Side-chain swaps in a minibinder against a CpXC domain-containing protein

The target was a CpXC domain-containing protein from Actinomycetes, or possibly one domain of it.

Target sequence: MTEFGCARCSGEDALTALAFCTTRLNKTHRLVERSHFSISLRRCPECGQSFAAIFTEFVDTSGGEDAQYFDFVPLTTAEVSTLAAQGARIDLAELGALGSVRRRLSSSWPTGGEKEIAWRTDSLSVREGH

Starting minibinder, 77 residues: GVEYLLKLLDEKHEGKDIDIVDYIVEKLQENPDNEDDPDLKKLYSLLEEVLTTPRKDKKPYFKKIIAVFEKVEKKVQ

Here is the predicted structure of the unmutated complex.
Amino acid sequence: MTEFGCARCSGEDALTALAFCTTRLNKTHRLVERSHFSISLRRCPECGQSFAAIFTEFVDTSGGEDAQYFDFVPLTTAEVSTLAAQGARIDLAELGALGSVRRRLSSSWPTGGEKEIAWRTDSLSVREGH
Amino acid sequence: GVEYLLKLLDEKHEGKDIDIVDYIVEKLQENPDNEDDPDLKKLYSLLEEVLTTPRKDKKPYFKKIIAVFEKVEKKVQ
């Protein structure tokens, strides 16, 4: 049933999982690397679970509090192969659909708002930043 | 190196925080090392704590991270 990850990368406490995932996953592929938008594939060194790591930033020219969104979408081995083959031509709508049908690790920090760190199962819209 | 990280830290946009973390993590992975090193343990702890550090405190916190990273890097030489 729960087929993604181990207690460290995919445990119930989202903050603990995020701390591990941001500091311990091995970056295996760099698919998109732009100033305010990046997509990489990363792999847990303890259990082998792969994730799509998606970072999006929206610069706030009026207040200086940029909006930042970081998501780790767990992937099957076949999905890793498919995304790696697409490379920089990755279809953002398809990536969002993957993140919308499973539990993903989410860090959401809107302009003027509080940072929210949670496991989420709602819709993911992958947006390029600015 | 440390000079590059300090340059990133002086940039106006917060997005460079992720670049700083990624740079440090990649360098640590290039030289897998002594898990018992207290400076290395401190470095990972600081990197994790930045996730909950308020916006106003992030720059001083990253200066501390970079200083500890320098100590860890010197031990590899």

The target's site comprised a helical patch around L15, L18 and A19, a basic group of K27, R30 and R42, the aromatics F55, F70 and W109, and the acidic E57, E65 and D66. All structures and binding outcomes here were computed, and none was measured. Each variant was made from the template, meaning the best design so far, and compared with it. Swaps always refer to binder residues.

1. Given E30K, the variant was expected to fall short of the template in binding. Neither residue made steady target contact from this helix 2 position. Elsewhere, the backbone of binder E14 lost its hydrogen bond to target Q68, though the contacts did not show how the charge reversal led to that.

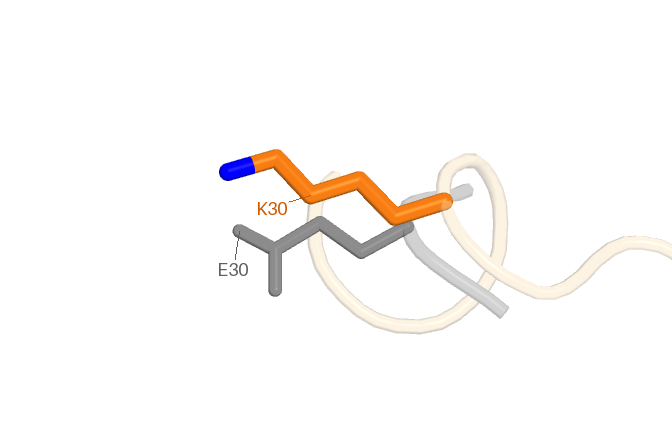
E30K, with the old side chain gray and the new one orange; target residues, otherwise blue, are too distant to be drawn. Dashes in these pictures mark polar contacts in a single prediction; the discussion ignores those that don't recur across predictions.

2. Carrying Y44F/L47A/E48D, the binder was predicted to attach far less firmly. In helix 3, Y44 had rested against target T23 and R24, L47 had grazed T23, and E48 had lain against A19. No reliable pose emerged. Removing a hydroxyl and shortening two side chains may have loosened the fit between the helices.

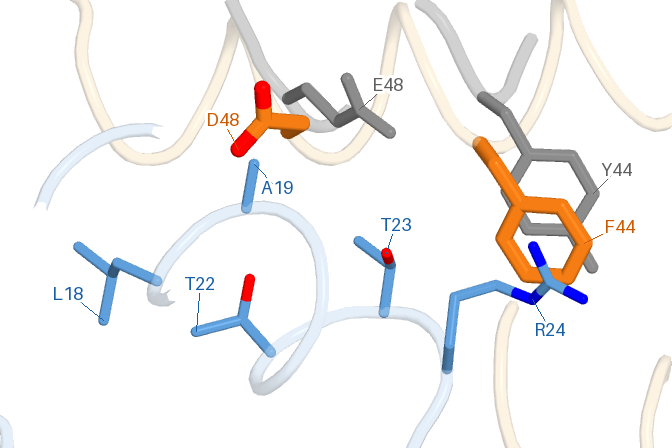
E48D and Y44F beside target A19, T23 and R24.

3. L51M/K63E greatly weakened modelled binding. Binder L51 had nestled among target L15, L18 and A19, its backbone hydrogen-bonded to K115, whereas binder K63 had no lasting contact. The variant could not be placed with confidence. Flexible methionine may have suited that nonpolar patch less well, though K63E could also have contributed.

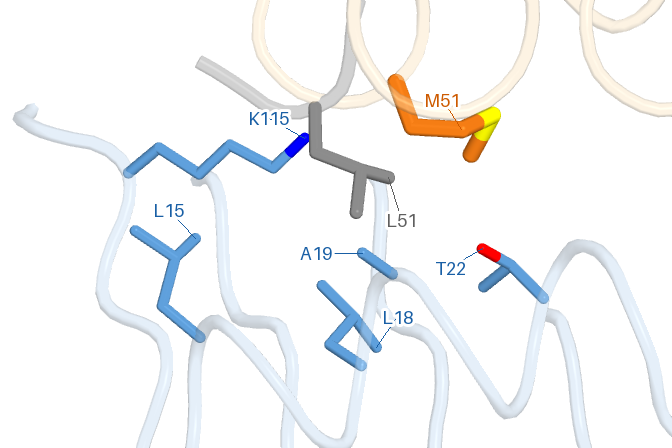
L51M with target L15, L18, A19 and K115.

4. The predicted affinity of E14R/E26P/L51K came out far behind the template's. Binder E14 had made backbone hydrogen bonds to target D66 and Q68, and binder E26 salt bridges to target K27 and R30. The new pose was uncertain. Proline removed that acid and could have distorted helix 2, while lysine brought charge to leucine's nonpolar seat.

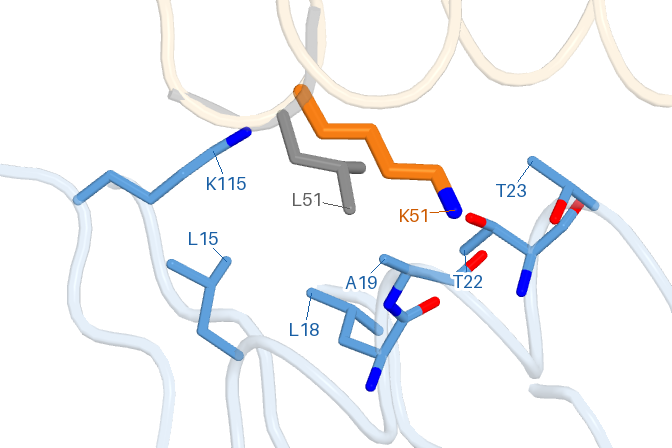
L51K laid onto the template's pose, near target L15, L18 and A19.

5. With E48L/L51I/R55N, the binder's engagement was expected to be severely impaired. Binder E48 and L51 had shared target A19. Binder R55 had lain against target W109, paired with E65 and hydrogen-bonded to the D66 backbone. No dependable pose remained. Asparagine lacks arginine's reach and charge, and isoleucine branches earlier than leucine, but the swaps' effects could not be separated.

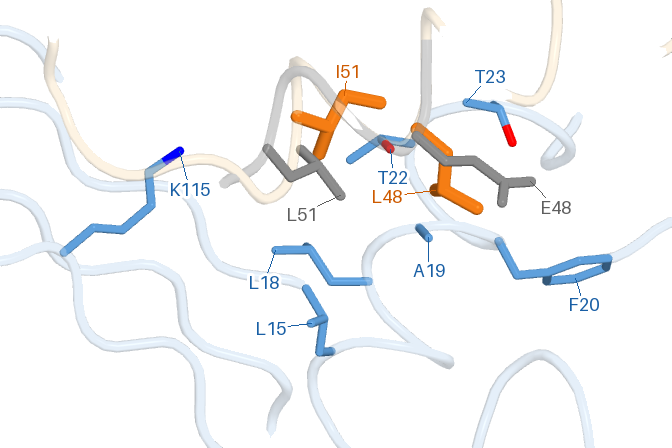
L51I and E48L laid onto the template's pose, near target L15, L18 and A19.

6. On introducing V21A/E26R/E48D, binding was predicted to weaken sharply. Binder V21 had only brushed target T22, and binder E48 had met target A19. The variant had no trustworthy placement. Arginine at 26 would face target K27 and R30, so attraction turning into repulsion was one plausible cause.

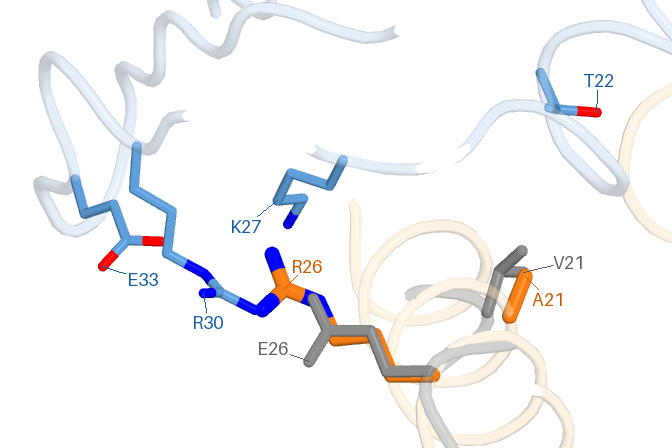
E26R and V21A laid onto the template's pose, with target T22, K27 and R30.

7. Given V21S, the variant was expected to bind less well than the template. Valine's light touch on target T22 disappeared with serine. Even this marginal nonpolar contact may have helped, or valine may have supported the binder's own fold.

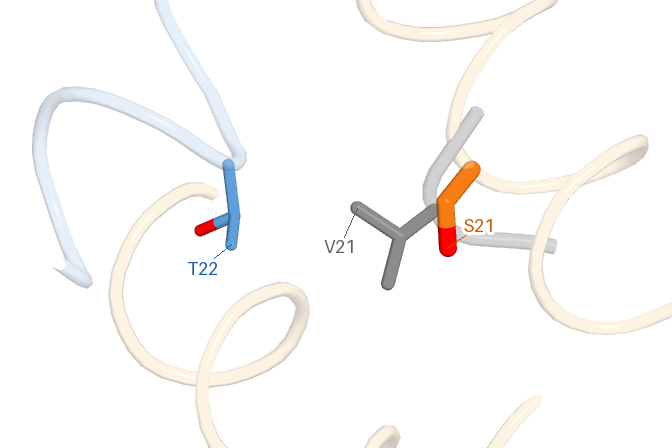
V21S beside target T22.

8. Carrying K27F, the binder was modelled as attaching much less firmly. The binder's K27, in helix 2, had no steady partner on the target, yet phenylalanine left the pose unresolved. The contacts did not explain this.

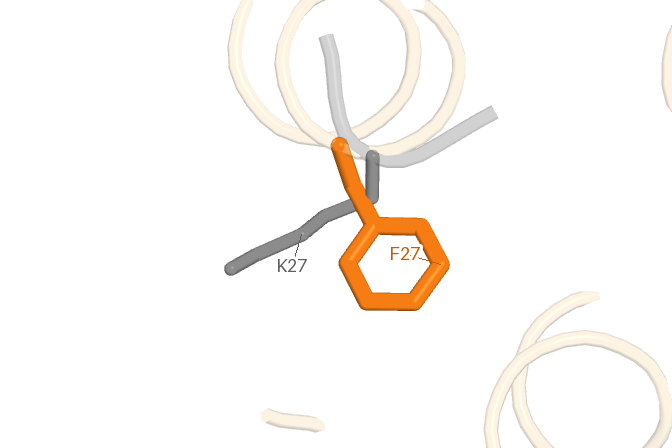
K27F, with no target residue near enough to draw.

9. Q29Y/L51F/K58R greatly weakened predicted binding. Binder Q29 had hydrogen-bonded to target N26 and the L25 backbone, and binder K58 had leaned on target W109. No credible arrangement was found. Aromatic rings may have been too bulky for glutamine's polar niche or leucine's place on the target helix.

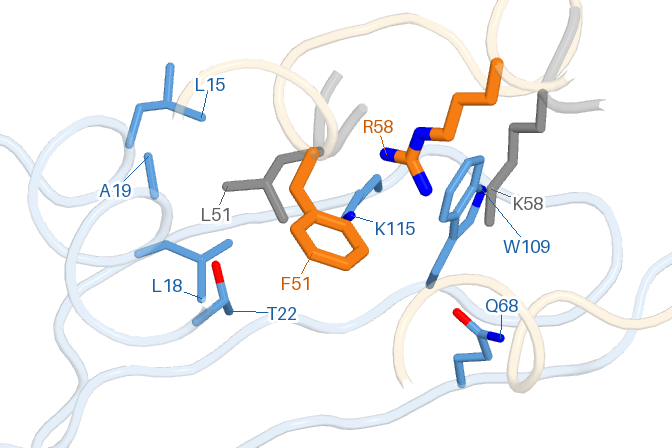
L51F and K58R with target L15, L18, A19 and W109.

10. The computed affinity of K12R came out ahead of the template's. Neither lysine nor arginine held a steady target contact from this loop position, so the contacts offered no reason for the gain. The variant became the template.

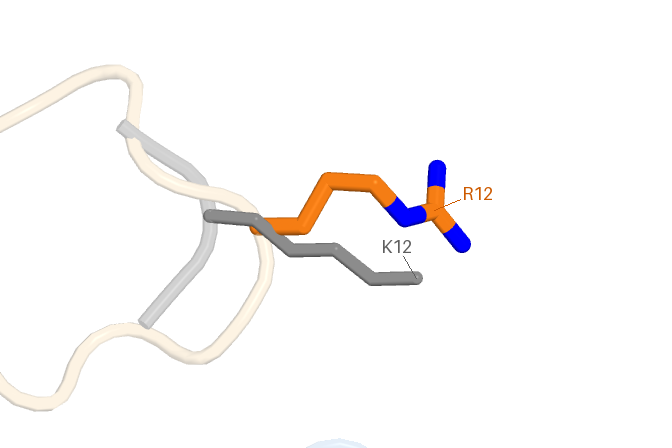
K12R, with no target residue within drawing range.

11. With I18V/P60D/I65V, engagement was predicted to be enhanced. Binder V18 sat against target F55 and F70 as isoleucine had, so a smaller nonpolar side chain still served these aromatics. Binder positions 60 and 65 had no steady contact before or after. Replacing proline might have steadied helix 4, but no swap was tested alone. All three were carried forward.

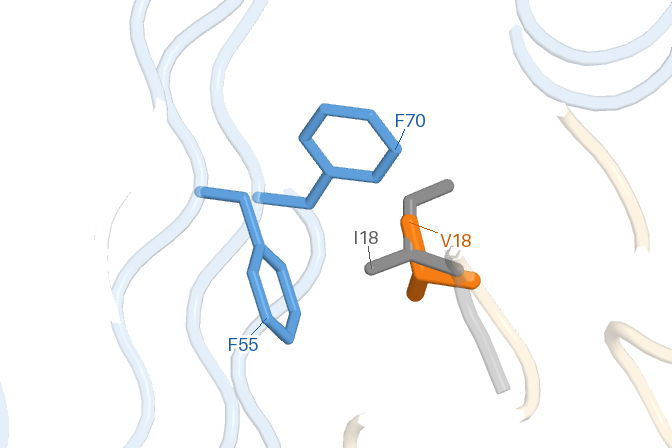
I18V beside target F55 and F70.

12. On introducing E26Y/L51F/K58H, binding was expected to weaken substantially. The swaps removed the acid facing target K27 and R30, enlarged the residue against L15, L18 and A19, and replaced the lysine lying on W109. With no reliable pose to inspect, any of these could have been responsible.

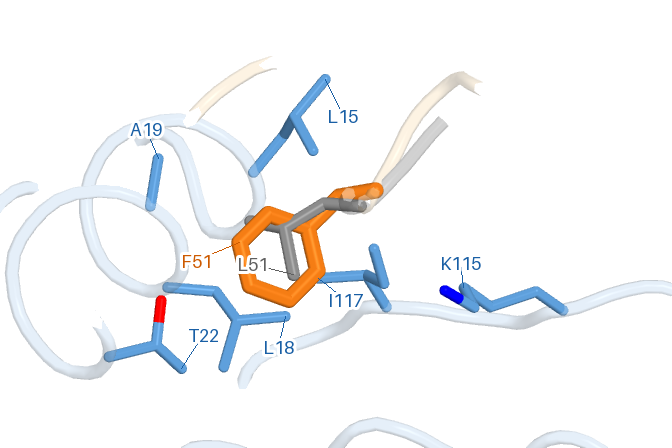
L51F with target L15, L18, A19 and I117.

13. Given L40V/Y61F/V76A, the variant was expected to surpass the template in binding. None of these positions steadily touched the target before or after, but binder E35 gained a salt bridge to target R24. Repacking within the binder may have repositioned that loop residue. All three swaps joined the template.

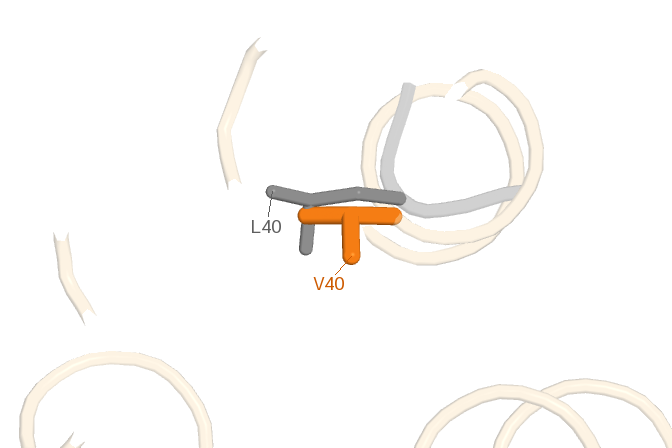
L40V, with no target residue close enough to show.

14. Carrying Q29E/L51K, the binder was predicted to hold far less firmly. Binder Q29 had hydrogen-bonded to the backbone of target L25, and binder L51 had covered the nonpolar helical patch. The pose became uncertain. Glutamate lacks glutamine's donor group and lysine is costly to bury, so either could have hurt.

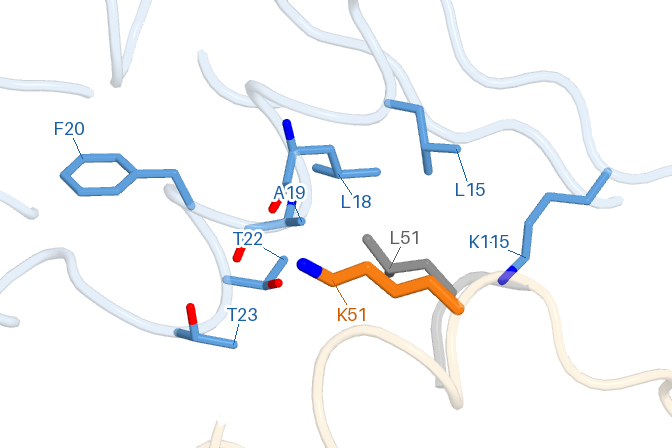
L51K laid onto the template's pose, beside target L15, L18 and A19.

15. E14Q/R55N sharply weakened computed binding. Binder Q14 merely grazed target E57, without the earlier backbone hydrogen bonds to D66 and Q68. Binder N55 still met target W109 but lost E65 and the D66 backbone. Binder H13 and K58 also lost their packing, although Q29 regained a hydrogen bond to target N26. The hold around the target's acidic loop seemed to have loosened as a whole.

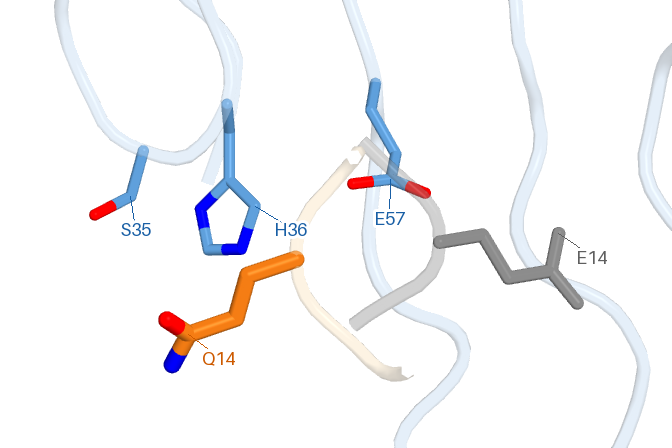
E14Q, with the old binder laid onto the new pose, near target S35, H36 and E57.

16. The predicted affinity of L51V came out far behind the template's. Valine kept target L18 and the backbone hydrogen bond to K115, but exchanged L15 and A19 for T22. Binder E48 picked up target T23, while binder H13 lost target V59. This lone swap suggested that nonpolar character was insufficient here, and that leucine's length and shape mattered.

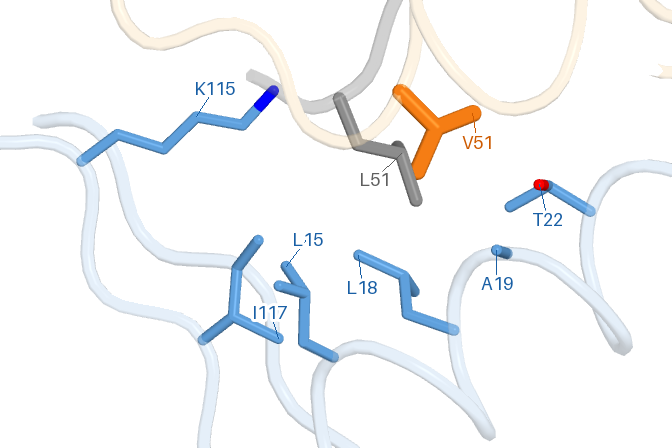
L51V with target L15, L18, A19, T22 and K115.

17. With H13E/Q29R, modelled engagement was severely impaired. Binder H13 had rested on target H36 and V59, whereas E13 found no steady partner. Binder R29 left the target's L25 backbone, lay against R24, and hydrogen-bonded to its backbone and to N26. Binder R55 added a bond to the backbone of target W109. These additions apparently did not compensate, perhaps because both new charges sat near similarly charged parts of the target.

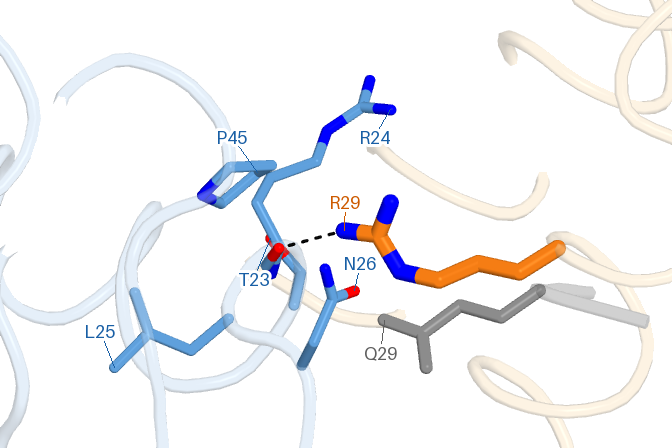
Q29R beside target R24, L25 and N26.

18. On introducing E26M/V50I/L51R, binding was predicted to weaken greatly. Binder M26 lost the salt bridges to target K27 and R30, and binder I50 lost valine's faint touch on target K115. Binder R51 still met target L15 and A19 and hydrogen-bonded to the L15 backbone, but gave up L18 and K115. Lost charge pairing and altered packing may both have counted.

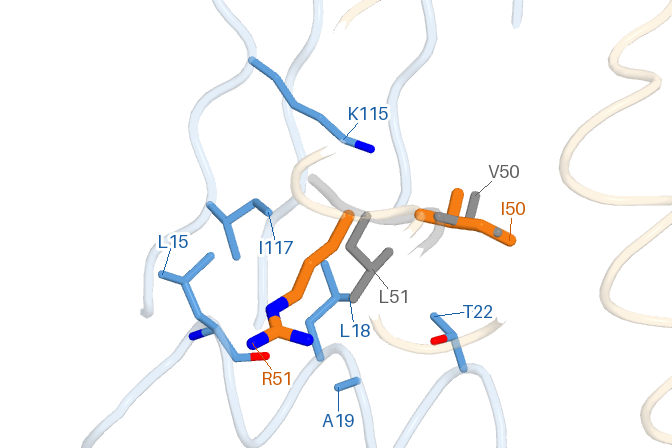
L51R and V50I with target L15, L18, A19 and K115.

19. Given H13P/E14G, the variant was expected to surpass the template in binding. Binder P13 gave up target H36 and V59 and only skimmed T61 and G64. Binder G14 brushed target G64 and D66, without the former hydrogen bonds, and binder G15 lost its bond to target E57. However, binder R12 now formed salt bridges with target E57 and D66 and lay against V59. Proline and glycine probably reshaped the loop, turning the arginine toward those acids. Both swaps were kept.

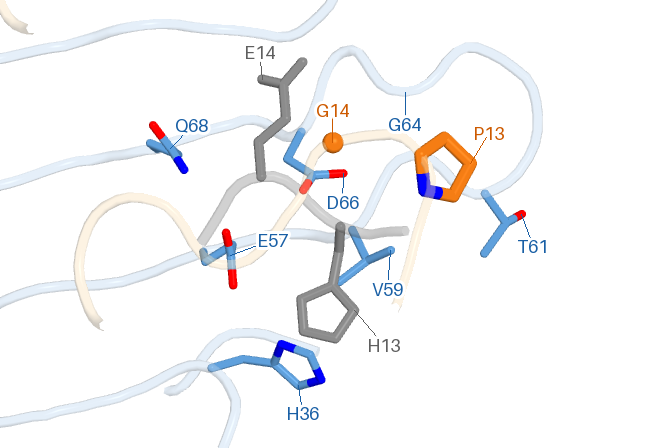
E14G and H13P with target E57, V59, T61, G64 and D66.

The best design overall carried K12R/H13P/E14G/I18V/L40V/P60D/Y61F/I65V/V76A. It was predicted to bind far better than the start, with a confidently modelled interface.

Final sequence: GVEYLLKLLDERPGGKDVDIVDYIVEKLQENPDNEDDPDVKKLYSLLEEVLTTPRKDKKDFFKKVIAVFEKVEKKAQ

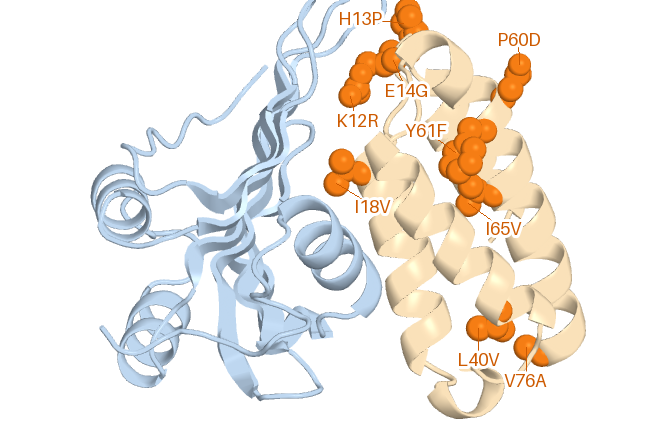
The final complex, with the target pale blue, the binder pale orange and side chains that differ from the start as orange spheres.

The predictions favored leucine at binder position 51, spanning target L15, L18 and A19. Every variant that replaced it fared far worse, though only valine was tested alone. Binder V25, Y44, E48 and T52 covered more of that helix, and a modest nonpolar residue at 18 met target F55. Around this packing, they favored complementary charges: binder D22, E26 and E35 for the target's basic residues, and binder R12, on a loop containing P13 and G14, for target E57 and D66. Long side chains at binder R55 and K58 lay on target W109, while R55 and Q29 supplied hydrogen bonds to the target's backbone.

The predictions disfavored serine at binder position 21, phenylalanine at 27 and lysine at 30, along with combinations that removed E26, Q29 or R55. The expected gains came from keeping those anchors and L51 while changing the binder's loop and positions mostly outside the interface.